Researcher: The target is an oxidoreductase FAD/NAD(P)-binding domain-containing protein from Eumetazoa.

Target sequence: MIGPGTGVAPFRAAIQERVAQGRRGNCLFFGCRQKSKDFYCQAEWEELVTKGFLTLFTAFSRDQEEKVYVQHRIQENRRLVWELLSSKNAHVYLAGNAKQMPAAVAEALQSVLQLEGGLSPSEAEEHLTALERSQRFQSETWS

Starting minibinder: GKTFSEIFREWFRRRRAILREAKRKYPNAPPYDRGRFKGSEEEAWEYRRPILDLWKWFYEEVKNL

Backbone model:
């Protein structure tokens, strides 16, 4: 039986492989309901942040009254996200609940490309698609 | 004065209204995660701009807390 997972497990392997190769451009956006119950691998991620291998953003939608999701963390860090998606050859991983994620996150990422990068709507769509095809942007959801 | 909670609630309210109106005007436009907008670039901007303006408003409100 496969219990409920965070959806982060495939990214764990990919990030560790890049870290073993000495690559530092790893960014993880992780969204879940409660930090204390759902933030799987917290100590591992925090160690990689301390060592300079990982930039980590979290959103815990039920640890406060506000339902803060990954797309809000993306927008709060708009300039850095633009730099990661455009010029630093970084790999961005995004994990979260299926109900929170696909359209709203794509909306936020395309808004970053347009607002910070000056891209047209068509260019923003193409840029994000190219990142996905090259696996520089990967997302995973779970139920 | 405004609180973080009030800004977040207003953001969700405005976004829901914007997306509902956008769907009315462009019922065949795909969701952001499901493909490319197929209209003209002018229509793409008309479709996207209200959401961009909302995100600009949100950032400015949160930054000034």
């Amino acid at each position: 039986m496969i219990g409920p997972g965070t959806g982060v497990a495939p990214f764990r392997a990919a990030i560790q492989e890049r870290v073993a190769q000495g690559r530092r451009g790893n960014c993880l956006f992780f969204g879940c309901r409660q930090k204390s119950k759902d933030f799987y691998c917290q100590a591992e991620w925090e160690e990689l942040v301390t060592k300079g291998f990982l930039t980590l953003f979290t959103a815990f939608s039920r640890d406060q009254e506000e339902k803060v999701y990954v797309q809000h963390r993306i927008q709060e860090n708009r300039r850095l996200v633009w730099e990661l998606l455009s010029s630093k050859n970084a790999h961005v991983y995004l994990a979260g609940n299926a109900k929170q994620m696909p359209a709203a996150v794509a909306e936020a990422l395309q808004s970053v490309l347009q607002l910070e990068g000056g891209l047209s709507p068509s260019e923003a769509e193409e840029h994000l698609t190219a990142l996905e095809r090259s696996q520089r942007f990967q997302s995973e959801t779970w139920s | 004065g405004k609180t973080f909670s009030e800004i977040f609630r207003e953001w969700f309210r405005r976004r829901r209204a914007i997306l509902r109106e956008a769907k009315r005007k462009y019922p065949n436009a795909p969701p952001y995660d499901r493909g490319r907008f197929k209209g003209s670039e002018e229509e793409a901007w008309e479709y996207r701009r209200p959401i961009l303006d909302l995100w600009k408003w949100f950032y400015e409100e949160v930054k000034n807390l």

Modeller: Every structure and every effect on binding here is computed, not measured in an experiment.

Researcher: What does F8E+D33G do to the binder?

Modeller: The starting design cannot be placed reliably, so its contacts are unknown. This mutant ranks far higher and becomes the baseline. In helix 1, E8 lies against target Y69 and H72, hydrogen-bonding to H72 and the Y69 backbone. Loop residue G33 grazes target A106, Q110 and L128. Polar anchoring and a more flexible loop may both contribute.

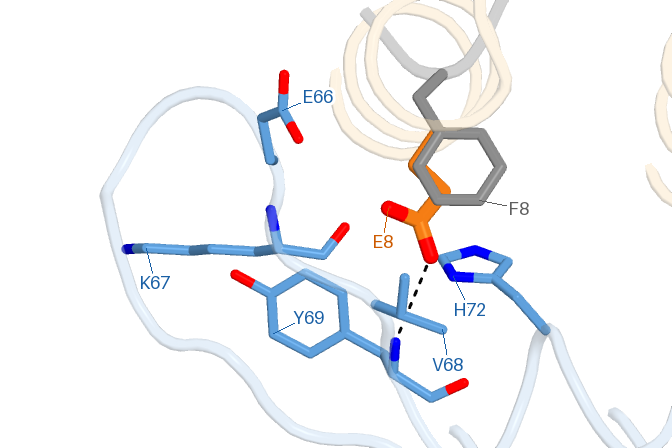
F8E near target E66, K67, V68, Y69 and H72, with the old side chain gray, the new one orange and target residues blue. In every panel, a dashed line is a polar contact in that particular model; the text follows the consensus of the predictions, so the two can differ.

Researcher: And E41D+L52I, in helix 2?

Modeller: E41 hydrogen-bonds to target S120 and S122, while L52 rests against target S111, Q114 and L115. The pair is predicted to diminish binding greatly. I52 keeps those neighbors, but D41 loses steady contact, perhaps being too short. Binder F37 and A44 also release target E125 and P121, respectively.

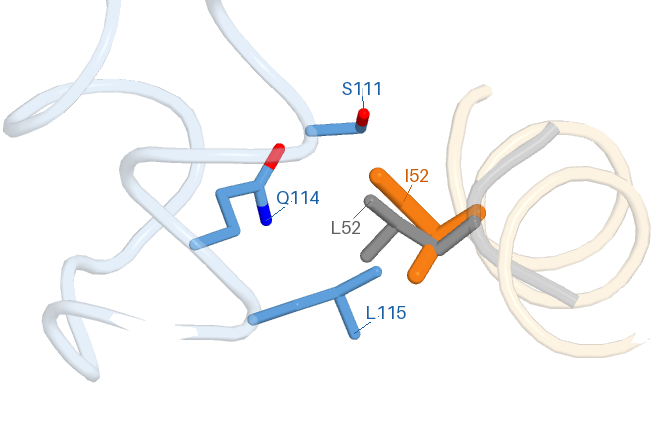
L52I beside target S111, Q114 and L115.

Researcher: How does F12Y+A44V fare?

Modeller: F12, in helix 1, meets target Y69 and H72; A44, in helix 2, meets target P121. The mutant ranks far lower and has no dependable placement. Both swaps add bulk, so crowding at either site is plausible.

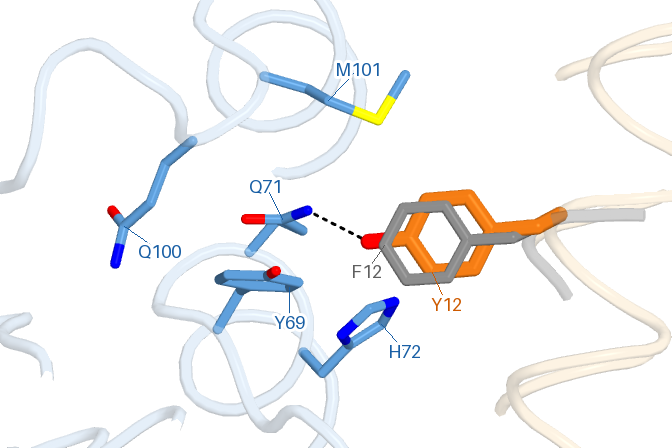
F12Y with target Y69, Q71, H72, Q100 and M101.

Researcher: What about F4N+R48S?

Modeller: F4, in helix 1, touches target V68 and H72. R48, in helix 2, hydrogen-bonds to target Q110 and Q114, touches P121 and forms a salt bridge with E125. The mutant is a better predicted binder and becomes the baseline.

N4 has no steady partner, S48 only brushes target Q114 and P121, and binder E8 loses its hydrogen bonds. However, binder Y32 gains contact with target Q110 and S111, including a hydrogen bond to the S111 backbone. A smaller residue 48 may let that loop settle, though neither swap is isolated.

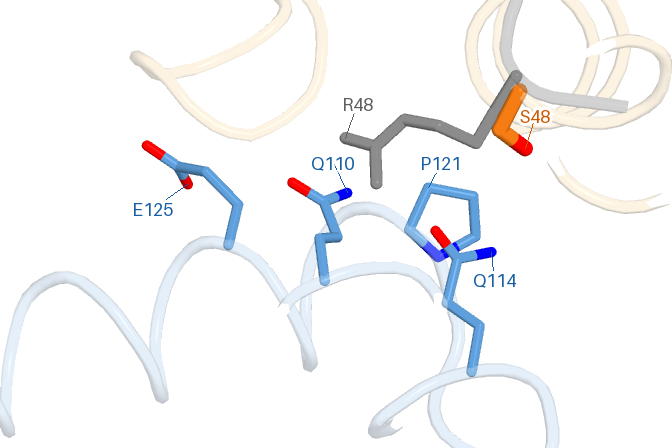
R48S near target Q110, Q114, P121 and E125.

Researcher: Does S5A change anything?

Modeller: S5, early in helix 1, sits against target E66. The predicted effect is negative. Alanine keeps that contact, so the contacts do not explain the cost of removing the hydroxyl.

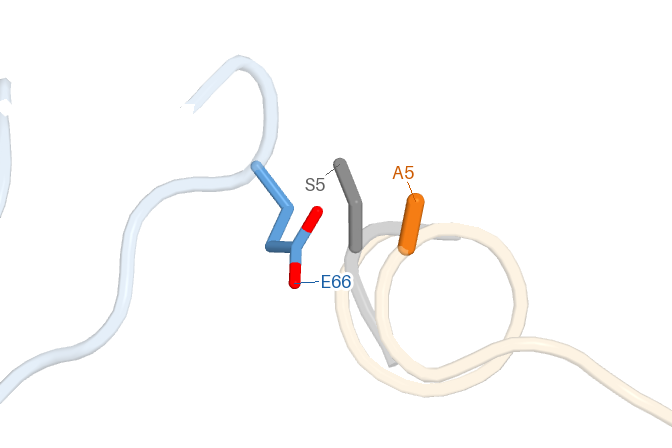
S5A beside target E66.

Researcher: And R15A, further along that helix?

Modeller: R15 forms a salt bridge with target E107. The swap is expected to hurt badly, and the binder's position becomes uncertain. Alanine has neither charge nor reach, which suggests the bridge is an anchor.

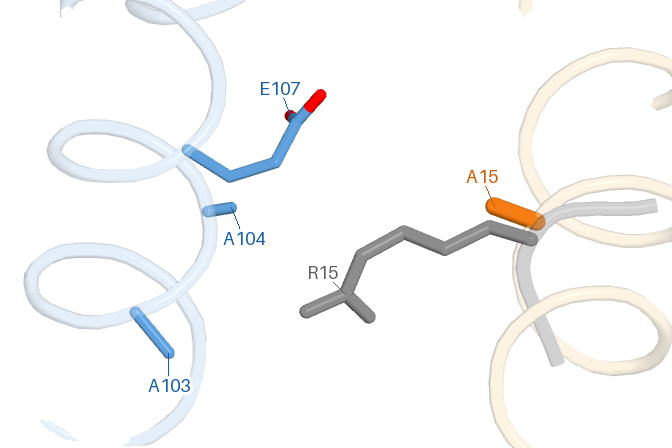
R15A with target A103, A104 and E107.

Researcher: What happens with F12N?

Modeller: The F12 ring lies against target Y69 and H72. This mutant ranks lower. N12 makes no lasting contact, although the backbone of binder F37 gains a hydrogen bond to target E125. A small amide probably cannot cover those two rings as phenylalanine does.

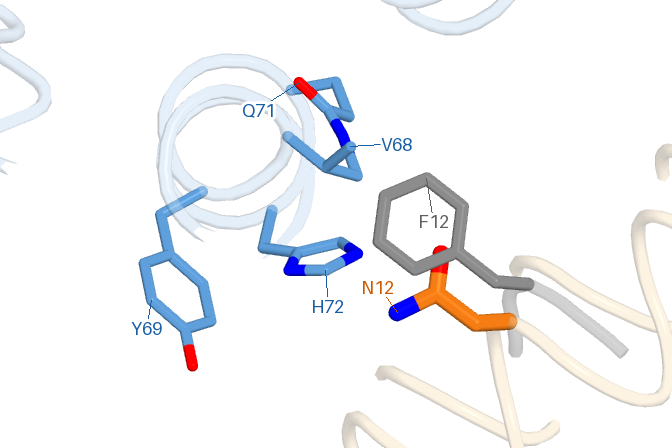
F12N near target V68, Y69, Q71 and H72.

Researcher: How about Y32F+W55S?

Modeller: Y32 contacts target E107, Q110, S111 and Q114, hydrogen-bonding to Q114 and the S111 backbone. W55, in helix 2, spans target Q71, H72, Q75, A108 and S111. The result is a much poorer predicted binder.

F32 retains only target E107 and Q110, and S55 has just a backbone hydrogen bond to target R78. New contacts from binder W11 to target Q75 and binder Y59 to target E76 apparently cannot replace the lost hydroxyl and broad ring.

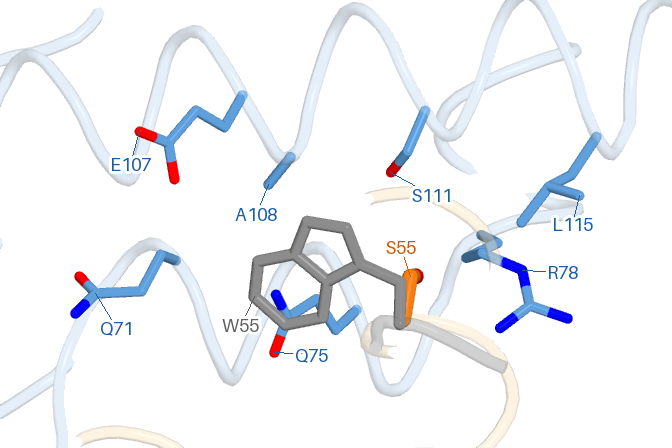
W55S among target Q71, Q75, R78, A108 and S111.

Researcher: What does S48N do?

Modeller: S48 only skims target Q114 and P121. The swap is predicted to diminish binding. N48 hydrogen-bonds to Q114 and leans on P121, but binder Y32 loses target Q110 and S111. Those Y32 contacts are also absent with arginine at 48, so larger side chains here may compete with the loop.

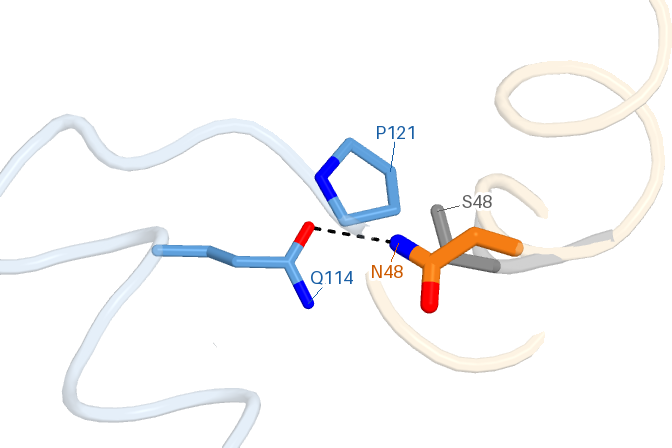
S48N beside target Q114 and P121.

Researcher: And Y32F alone?

Modeller: Y32 lies along the target helix from E107 to Q114, hydrogen-bonded to S111 and Q114. The mutant ranks lower. F32 still touches target E107 and Q110 but loses S111 and Q114. Since only the hydroxyl differs, its hydrogen bonds probably hold the ring in place.

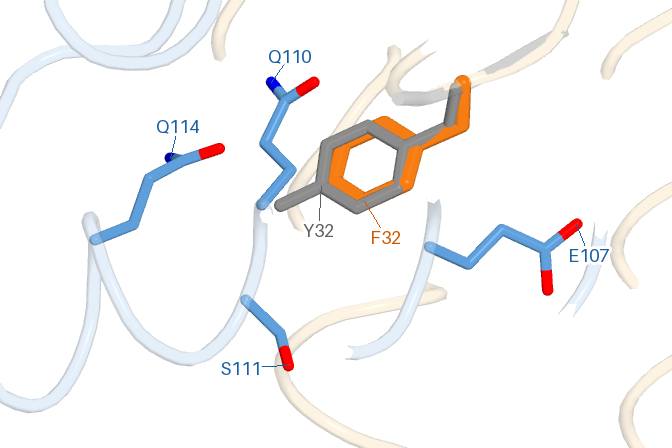
Y32F with target E107, Q110, S111 and Q114.

Researcher: What about the combination W11F+Y32F?

Modeller: W11, in helix 1, rests on target H72, and Y32 has the contacts just described. The predicted effect is strongly negative, with no reliable bound arrangement. The drop exceeds that for Y32F alone, suggesting that phenylalanine at 11 adds a cost in this combination.

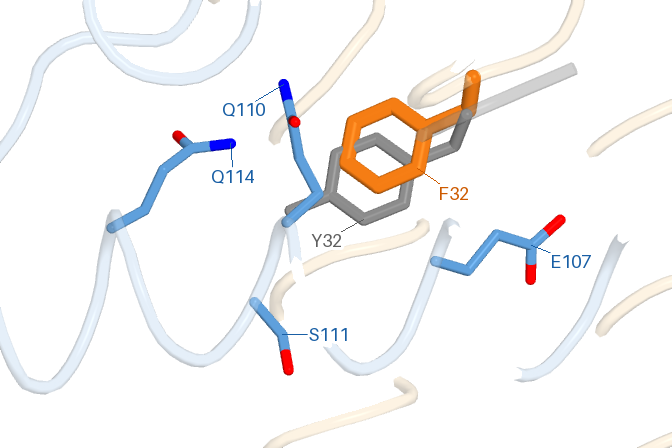
Y32F, from the double mutant, near target E107, Q110, S111 and Q114.

Researcher: Where does L19N+W55Y land?

Modeller: L19, in helix 1, grazes target E107, while W55 reaches from target Q71, H72 and Q75 to A108 and S111. This is a poorer predicted binder. N19 remains peripheral. Y55 gains a hydrogen bond to target E107 but leaves Q71 and H72. Binder Y32 loses its packing against target Q114, while binder F37 bonds to target E125. Tyrosine may be too small to cover the same surface, though L19N could contribute.

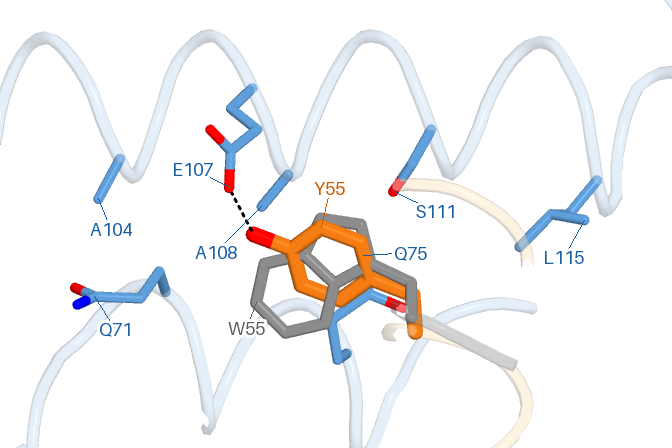
W55Y among target Q71, Q75, E107, A108 and S111.

Researcher: And L19A+Y59R?

Modeller: L19 has that faint contact with target E107; Y59, in helix 2, lies against target R78. Predicted binding is about unchanged, so the baseline stays. A19 disengages. R59 forms a salt bridge with target E116, hydrogen-bonds to Q75 and touches L115, but sits against the likewise positive R78.

Binder R36 and F58 gain target E125 and E76, respectively, while binder Y32 loses target Q110 and S111. Gains and losses may cancel.

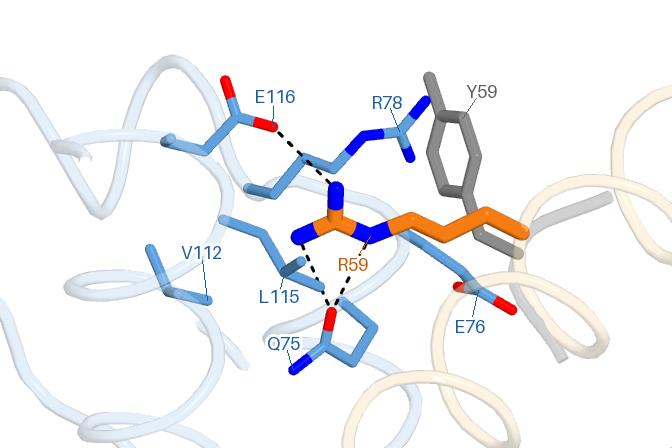
Y59R near target Q75, R78, L115 and E116.

Researcher: What comes of W11S+F58H?

Modeller: W11 touches target H72, and F58, in helix 2, touches both H72 and Q75. The mutant ranks far lower. S11 has no steady partner and H58 only brushes Q75. Binder F37 and Y59 pick up target E125 and E76, but withdrawing two contacts from H72 probably outweighs that. The swaps' separate shares are unknown.

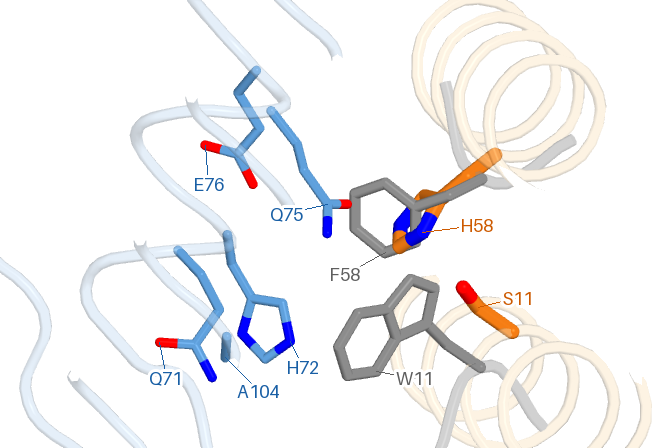
F58H and W11S with target Q71, H72, Q75, E76 and A104.

Researcher: How does R15E+Y59P compare?

Modeller: R15 pairs with target E107, and Y59 leans on target R78. These swaps are expected to hurt severely, and the complex cannot be modelled with confidence. Glutamate probably repels E107, consistent with the need for positive charge suggested by R15A, while proline may distort helix 2.

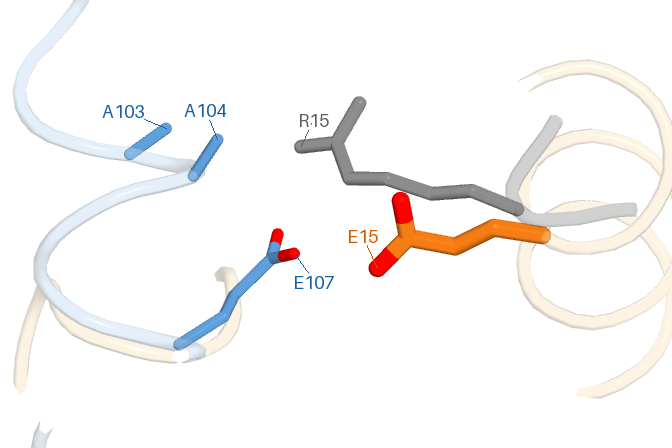
R15E laid onto the earlier design's pose, near target A103, A104 and E107.

Researcher: What about W11T?

Modeller: W11 rests against target H72. This swap is predicted to boost binding and joins the baseline. T11 keeps that contact and adds a hydrogen bond to H72. Binder F37 gains a backbone hydrogen bond to target E125 and binder F58 reaches target E76, though binder W55 releases target A108 and S111.

Threonine may suit H72 by offering both a hydroxyl and a methyl group. Serine lacks the methyl and phenylalanine the hydroxyl, although both appear only alongside other swaps.

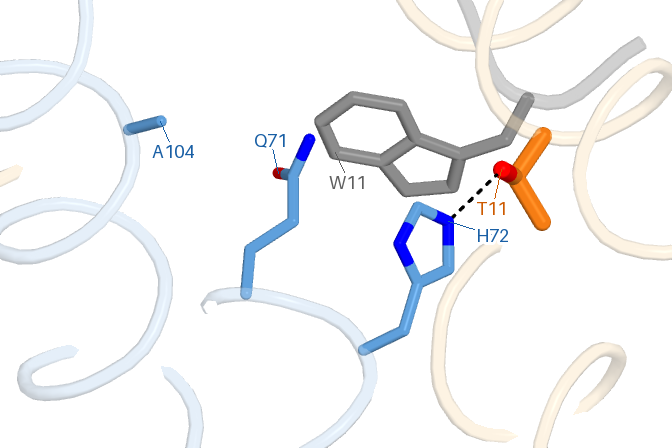
W11T beside target Q71, H72 and A104.

Researcher: And R36N+F37K, in the loop?

Modeller: R36 forms a salt bridge with target E126, and the F37 backbone bonds to target E125. The predicted effect is negative. Neither new residue holds a contact, and binder Y32 loses its hydrogen bonds to target S111 and Q114. Binder R34 gains a salt bridge with target E132, suggesting that the loop shifts.

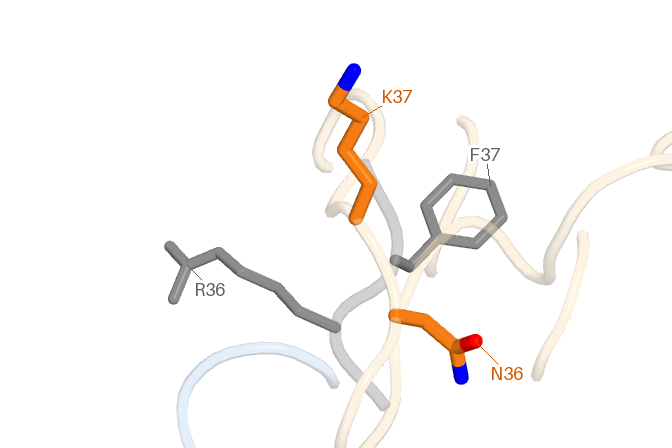
F37K and R36N, with the old binder laid onto the new pose and no target residue close enough to draw.

Researcher: What does G33E+F37L do?

Modeller: G33 and F37 make backbone hydrogen bonds to target Q110 and E125, respectively. The mutant is a far poorer predicted binder. Both bonds vanish: E33 has no steady partner, and L37 touches target S122 instead. Binder R34 moves from target A103 to E125 and L128, and binder Y32 loses target S111. Glycine may permit a loop shape that glutamate disfavors, but F37L could also be responsible.

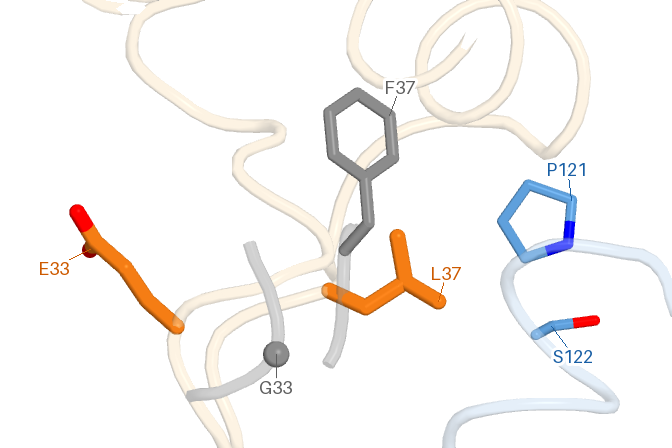
G33E and F37L near target P121 and S122, with the old binder laid onto the new pose.

Researcher: Which design ranks highest overall?

Modeller: The one carrying F4N+F8E+W11T+D33G+R48S, which ranks far higher than the start and has a confidently predicted interface.

Its sequence: GKTNSEIERETFRRRRAILREAKRKYPNAPPYGRGRFKGSEEEAWEYSRPILDLWKWFYEEVKNL

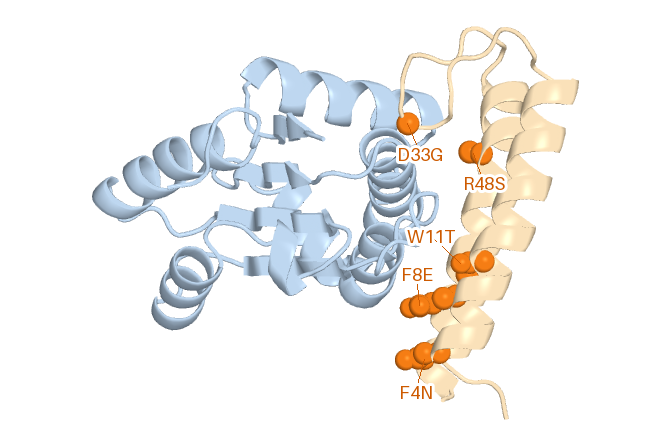
The whole final complex, with the target pale blue, the binder pale orange and side chains that differ from the start as orange spheres.

Researcher: So what does this target want from a binder?

Modeller: In helix 1, the predictions favor E8, T11 and F12 around target H72, mixing polar groups with an aromatic ring that also covers target Y69, plus a positive R15 facing target E107.

In the loop, they favor Y32 with its hydroxyl bonded to target S111 and Q114. The combination of G33, R36 and F37 adds backbone hydrogen bonds and a salt bridge along target Q110, E125 and E126.

In helix 2, they favor E41 reaching target S120, small residues at 44 and 48, L52 against target L115, and the broad rings of W55 and F58 over target H72 and Q75, though most of that evidence comes from paired swaps.

They disfavor removing or reversing the charge at binder position 15, dropping the hydroxyl at 5 or 32, shrinking the rings at 12, 55 or 58, and disturbing the loop without compensating contacts.